# Nanobody mutations against a Saprospiraceae thioredoxin family protein

The target is a thioredoxin family protein from a Saprospiraceae bacterium.

Target sequence: MKYFLQSLMLFSLLITSCNKDSNADLAANSSLKNINSLSEYNTNIADGVSMLFFHATWCPKCAAQRPAIEGLLGDSSLGEVFFGQVDYEKVTDVVQTAKVQGFPTIVFYKNGTEAARFSGQGHSKEKIKDQLLDLME

Starting nanobody, numbered sequentially: QVQLVESGGGLVQPGGSLRLSCVASGFTLNVIIMNWFRQAPGKEREFVAGVHFYSGITYYADSVKGRFTVSRDDAKNTVYLQMNSLKPEDTGVYYCKRRSSGPGGSLWGQGTQVTVSS

Co-folded model of the target and the binder:
Amino acid sequence: MKYFLQSLMLFSLLITSCNKDSNADLAANSSLKNINSLSEYNTNIADGVSMLFFHATWCPKCAAQRPAIEGLLGDSSLGEVFFGQVDYEKVTDVVQTAKVQGFPTIVFYKNGTEAARFSGQGHSKEKIKDQLLDLME
Amino acid sequence: QVQLVESGGGLVQPGGSLRLSCVASGFTLNVIIMNWFRQAPGKEREFVAGVHFYSGITYYADSVKGRFTVSRDDAKNTVYLQMNSLKPEDTGVYYCKRRSSGPGGSLWGQGTQVTVSS
């Protein structure tokens, strides 16, 4: 009885840890625009400043990077910016066209031309915002 | 043919209100970014407010927060800018802009004059 209750407490902690929001759940509830084709990709990056978040649904590093990106949505200085996401494994023609070689990757565009990219996790909300503001000048 | 037409501008006293309309024709609003800009004489055009239709998120310049509200009427294919507590510094020509998100690229309206003066 006692060891079973202790095992249940450990399983509860693991279950709580395993119930942490996955990148798949975060992506499904995101306000980032899903880019599902080359036509959408080309159209949405063509004018002004755009940011595309390339991610894979199973990716823990993508889940770690996402809050910094989501925290920019609704920022008063960024109302002209297009915010999209691309599933690296499903939208392979966009991935190949953008020459993205891994995930997470953030690619920044100005008037259809790539202006910068940040590879990997750990890019702060402020760093991403500063890059966007610089391109908006 | 795609176009945006602004209306609802005019002369108003400080503290007054106006509602601007931006009527879209030749496209629907549901998948794009629409922004309001304004331009005072001799100054550059500045961002005022916007809506990202794909997320529903609205944006406001710091100078208009709490006073201006963006809204939409899908049946009329129209975006509105409700401007309350108007100040002389709100004077200018107000433009709506569709950011490129489909055929036709970026699109500007012709503008509507707002004058806040006693």

All structures here are modeled, and every effect on binding is a prediction, not a measurement.

## Serine 100 to arginine, serine 101 to alanine

Predicted affinity rises, and this design becomes the baseline. In the binder's CDR3, Ser100 rests against target Asp47, whereas Arg100 finds no lasting partner despite its positive charge. Ala101 turns a glancing contact into packing against target Thr43. That closer fit may help, but the two mutations cannot be separated.

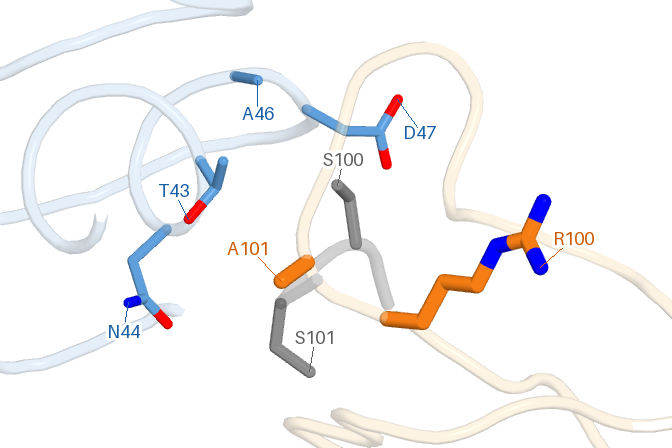
Serine 100 to arginine and serine 101 to alanine near target Thr43 and Asp47, with old side chains gray, new ones orange and target residues blue. These views use one predicted model apiece and draw its polar contacts as dashes; some don't hold up in repeat predictions, and the text doesn't count them.

## Asparagine 35 to threonine, tyrosine 59 to tryptophan

Predicted affinity falls sharply, so the baseline stands. In CDR2, Tyr59 lies across target Gly74, Asp75, Ser76 and Gly79. Trp59 keeps only Ser76 and Gly79, suggesting that the larger ring fits poorly. CDR1 position 35 only grazes the target with either residue.

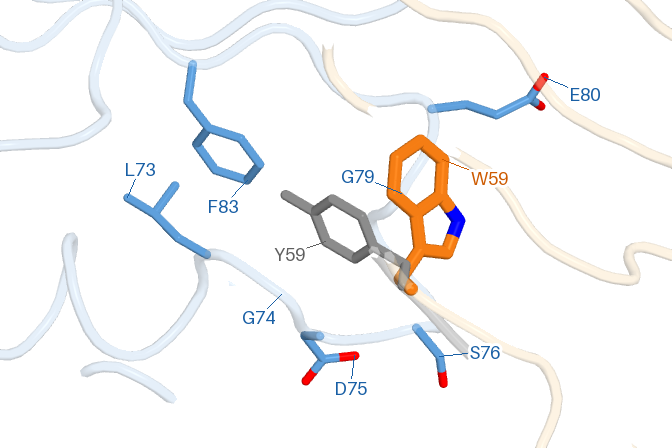
Tyrosine 59 to tryptophan beside target Gly74, Asp75, Ser76 and Gly79.

## Isoleucine 32 to leucine, isoleucine 33 to serine

This CDR1 pair raises predicted affinity and is carried forward. Leu32 packs against target Asn44 and Phe82, as isoleucine does. Ser33 gives up the contact with target Glu80, which binder Lys97 now meets, while binder His52 moves its hydrogen bond from the target's Gly79 backbone to that of Leu73. The benefit may come from this resettling of neighbors.

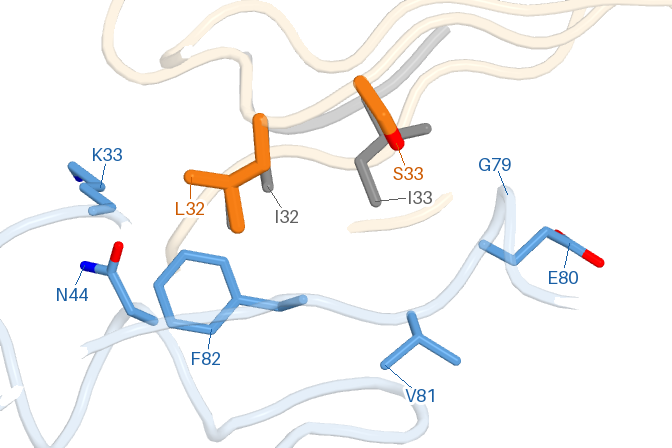
Isoleucine 32 to leucine and isoleucine 33 to serine near target Asn44, Glu80 and Phe82.

## Asparagine 35 to arginine, glycine 102 to serine

Predicted affinity falls steeply, and neither mutation is kept. The complex cannot be modeled reliably, so only the old contacts offer clues. Asn35 sits near target Gly79 and Glu80, where arginine may lack room. Gly102 forms a main-chain hydrogen bond with target Thr43, possibly in a conformation that needs glycine's flexibility.

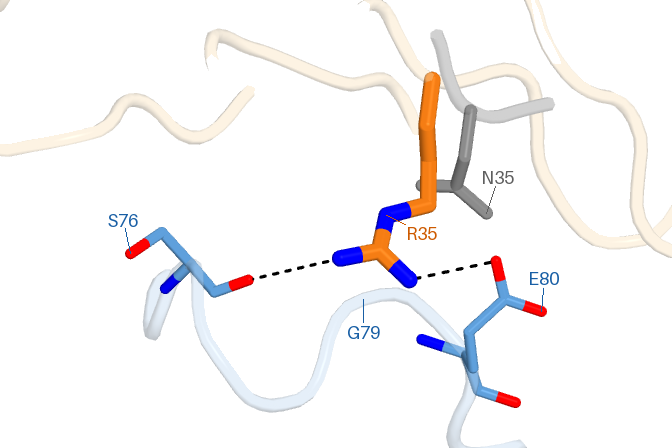
Asparagine 35 to arginine near target Gly79 and Glu80.

## Arginine 99 to leucine, glycine 105 to serine

The design is dropped after a large fall in predicted affinity, with no dependable binding geometry. In the baseline, CDR3's Arg99 hydrogen-bonds to target Ser50 and the backbones of Asn44, Asp47, Val49 and Glu80. Leucine's side chain cannot donate such bonds. Gly105 only brushes target Asp47, making position 99 the likelier cause.

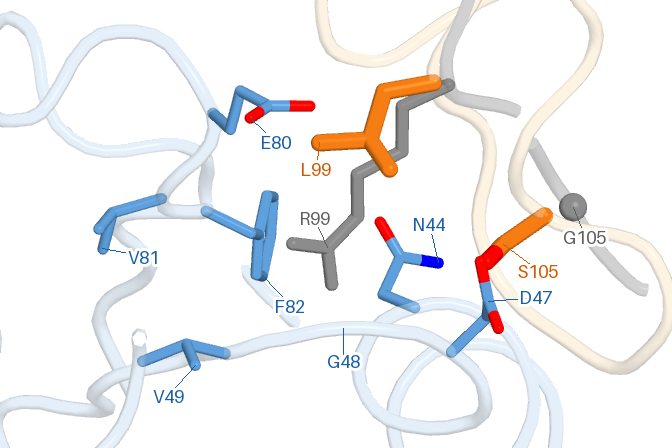
Arginine 99 to leucine and glycine 105 to serine, laid onto the baseline pose near target Asn44, Asp47, Val49 and Glu80.

## Histidine 52 to arginine, tyrosine 59 to leucine

With these CDR2 mutations, predicted affinity rises and the baseline advances. His52 hydrogen-bonds to the target's Leu73 backbone. Arg52 extends this to the backbones of Leu78 and Val81, still packing against Leu73 and Phe83. Its long side chain, rich in donors, plausibly suits these clustered carbonyls. Leu59 retains contact with target Gly74 and Ser76 but loses tyrosine's bond to Gly79.

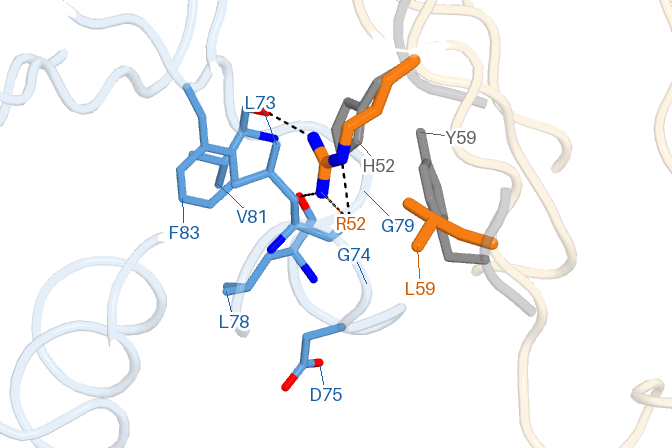
Histidine 52 to arginine and tyrosine 59 to leucine beside target Leu73, Gly74, Leu78 and Val81.

## Tyrosine 54 to lysine, serine 55 to asparagine

Predicted affinity falls far below the baseline, which stays. CDR2's Tyr54 lies against target Lys33 and Phe82 and hydrogen-bonds to the Phe83 backbone. Lys54 abandons these for target Ser31 and the Leu32 backbone, and Asn55 adds a bond to Ser31. These polar contacts apparently cannot replace the seated ring.

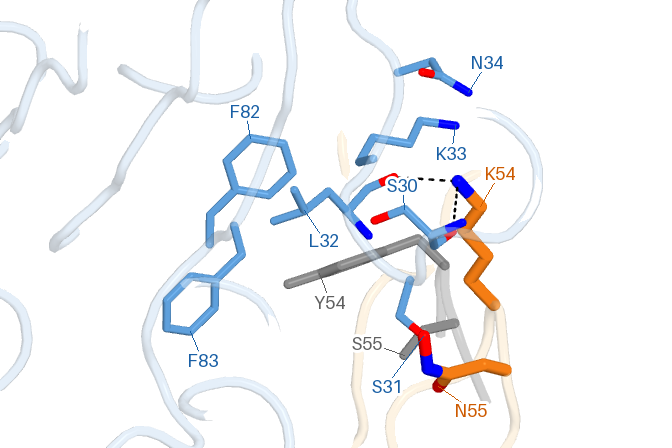
Tyrosine 54 to lysine and serine 55 to asparagine near target Ser31, Lys33 and Phe82.

## Arginine 99 to leucine, proline 103 to methionine

A steep fall in predicted affinity rules this pair out. Leu99 merely rests on target Glu80, with arginine's hydrogen-bond network gone. Met103 loses proline's contact with target Ala46, and binder Tyr54 loses its bond to target Phe83. Both Leu99 designs fare badly, which points to the arginine, though neither isolates it.

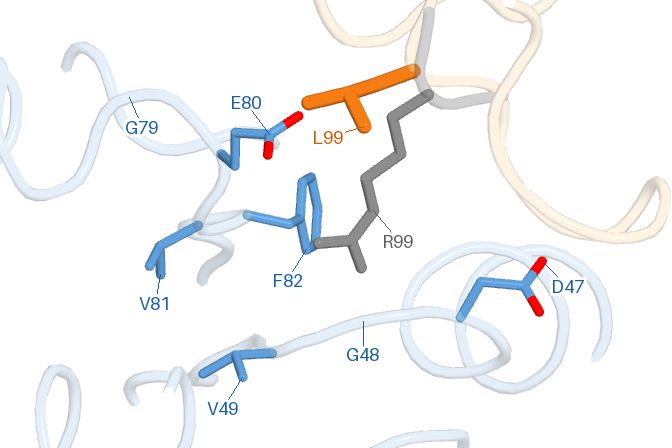
Arginine 99 to leucine near target Asp47, Val49 and Glu80.

## Glycine 104 to isoleucine, serine 106 to aspartate

Predicted affinity falls heavily, leaving the baseline in place. CDR3's Ser106 hydrogen-bonds to target Asp47 through both side chain and backbone. Asp106 instead sets a negative charge beside that carboxylate, probably repelling it. Ile104 makes no stable contact, where glycine skims Asp47.

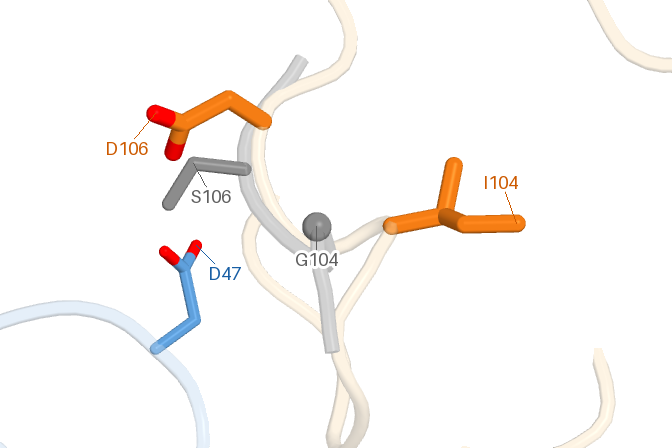
Glycine 104 to isoleucine and serine 106 to aspartate beside target Asp47.

## Asparagine 35 to aspartate, tyrosine 54 to methionine

These mutations are discarded as predicted affinity falls sharply and the binder's placement becomes uncertain. In this baseline, Asn35 hydrogen-bonds to the target's Gly79 backbone. Aspartate lacks the amide donor and would bring negative charge near target Glu80. Methionine has neither the ring nor the hydroxyl of Tyr54. Either loss could be responsible.

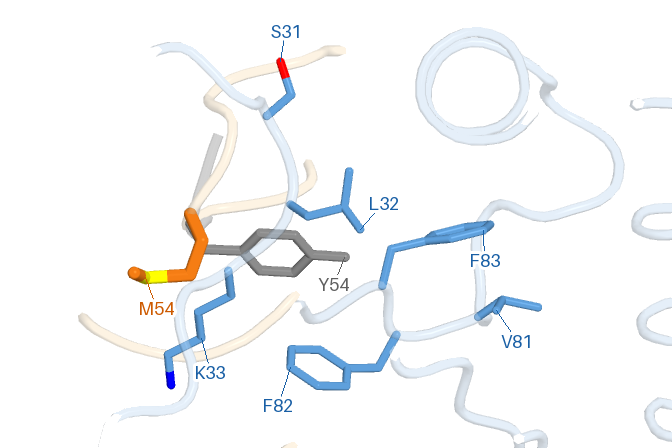
Tyrosine 54 to methionine, laid onto the baseline pose near target Lys33, Phe82 and Phe83.

## Phenylalanine 53 to tyrosine, leucine 59 to tyrosine

Predicted affinity falls a long way, and the baseline holds. Position 53 makes no steady target contact with either ring. Tyr59 regains its bond to the target's Gly79 backbone, but binder Asn35 shifts from Gly79 to Glu80 and binder Tyr54 leaves target Phe82. Tyr59 is present in earlier baselines, and these contacts do not clearly explain so large a fall.

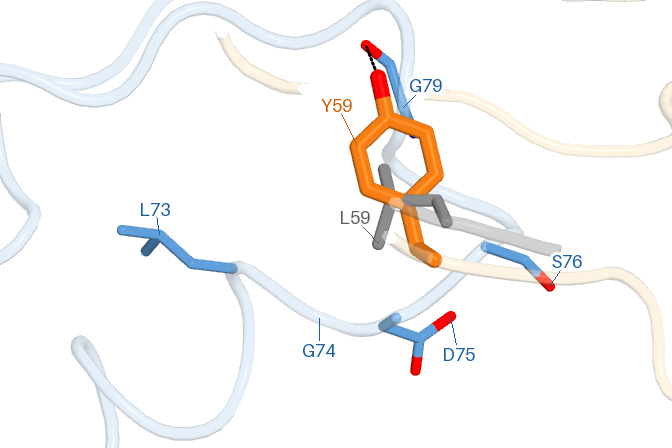
Leucine 59 to tyrosine beside target Gly74, Ser76 and Gly79.

## Tyrosine 54 to arginine, glycine 105 to methionine

The pair brings a large fall in predicted affinity, yields no trustworthy complex and is set aside. Arg54 removes the ring from target Phe82 and could put like charge near target Lys33. Met105 adds bulk near target Asp47. Lysine, methionine and arginine at 54 all accompany large falls, suggesting that tyrosine's shape and hydroxyl matter.

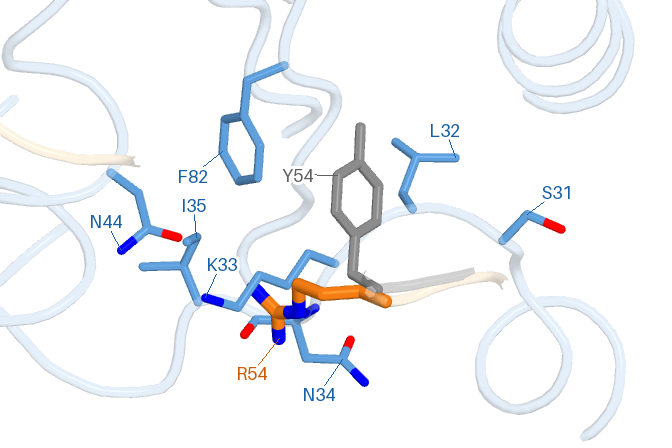
Tyrosine 54 to arginine, laid onto the baseline pose near target Lys33 and Phe82.

## Asparagine 35 to glycine, serine 55 to alanine

Predicted affinity falls, and the baseline is retained. Ala55 touches target Ser31 just as serine does. Gly35 loses the hydrogen bond to target Gly79 and gains nothing, making it the more probable cause.

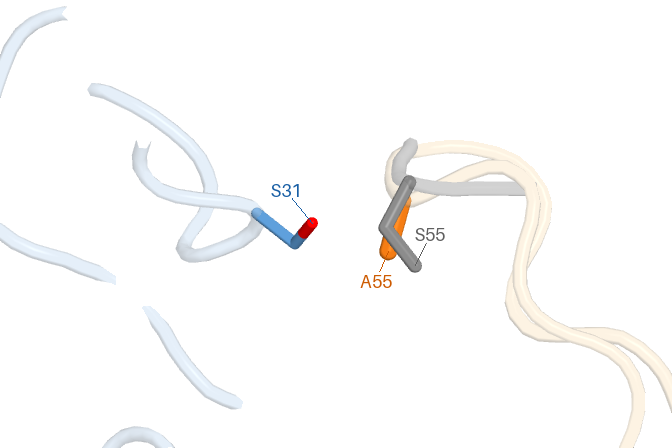
Serine 55 to alanine beside target Ser31.

## Leucine 59 to valine, glycine 104 to proline

Here predicted affinity falls, so neither mutation is adopted. Val59 preserves leucine's contacts with target Gly74 and Ser76. Pro104 loses glycine's light touch on target Asp47 and may constrain CDR3. Binder Asn35 also loses its bond to target Gly79, so the cause is unclear.

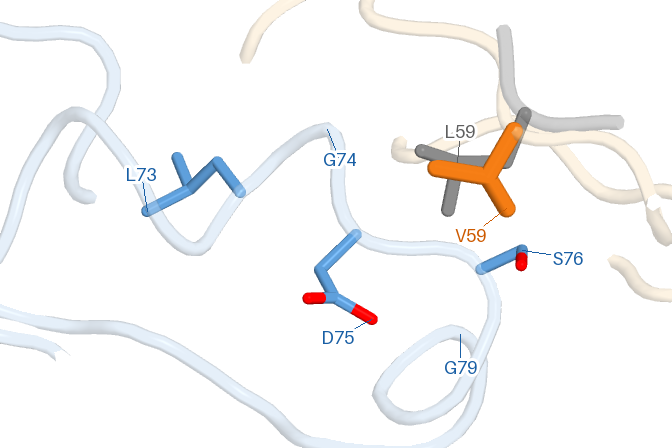
Leucine 59 to valine beside target Gly74 and Ser76.

## Asparagine 35 to serine, serine 55 to asparagine

Predicted affinity is essentially unchanged, and the baseline stays. Ser35 exchanges the bond to target Gly79 for one to Glu80, while Asn55 adds a bond to the target's Ser31 backbone. Asn55's tolerance here suggests that Lys54 drives the fall when those two are paired.

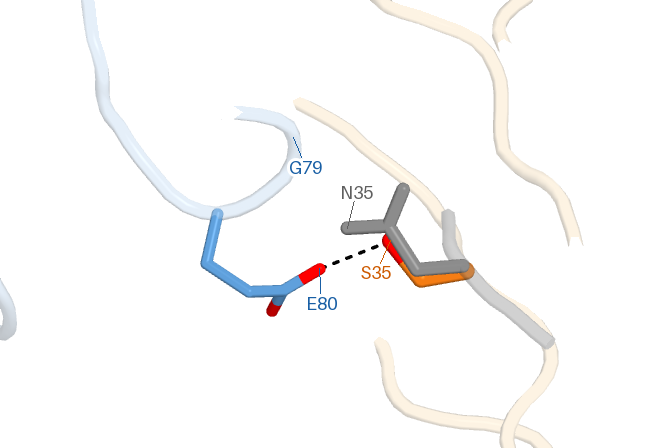
Asparagine 35 to serine near target Gly79 and Glu80.

## What the predictions favor

The best design carries Leu32, Ser33, Arg52, Leu59, Arg100 and Ala101. Its interface is modeled confidently, and its predicted affinity is far above that of the start.

Final sequence: QVQLVESGGGLVQPGGSLRLSCVASGFTLNVLSMNWFRQAPGKEREFVAGVRFYSGITLYADSVKGRFTVSRDDAKNTVYLQMNSLKPEDTGVYYCKRRRAGPGGSLWGQGTQVTVSS

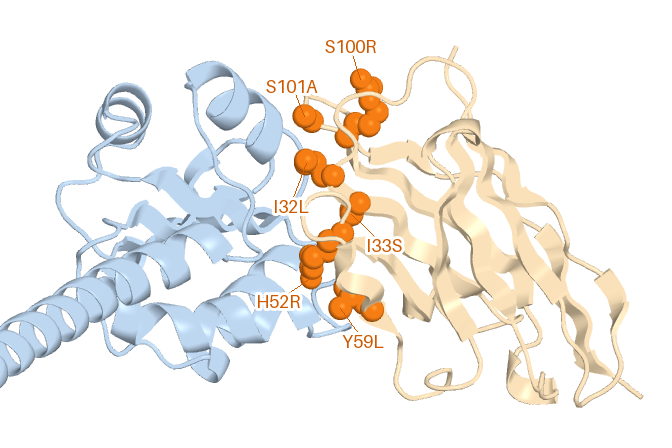
The final complex, with the target pale blue, the binder pale orange and side chains that differ from the start as orange spheres.

The predictions favor hydrogen-bond donors that reach the target's backbone. Binder Arg99 ties together target Asn44, Asp47, Val49 and Glu80, while binder Arg52 engages target Leu73, Leu78 and Val81. Binder Tyr54 supplies a ring against target Lys33 and Phe82 and a bond to Phe83.

Around these, modest side chains suit the binder: leucine at 32 and 59, asparagine or serine at 35, and Ala101 and Gly102 against target Thr43. Binder Ser106 provides a neutral partner for target Asp47, and binder Lys97 a salt bridge to target Glu80.

Because every mutation is tested in a pair, the cautions are inferences. The predictions argue against replacing binder Arg99 or Tyr54, placing acidic residues near target Asp47 or Glu80, adding bulk at binder positions 35 and 59, and substituting the CDR3 glycines.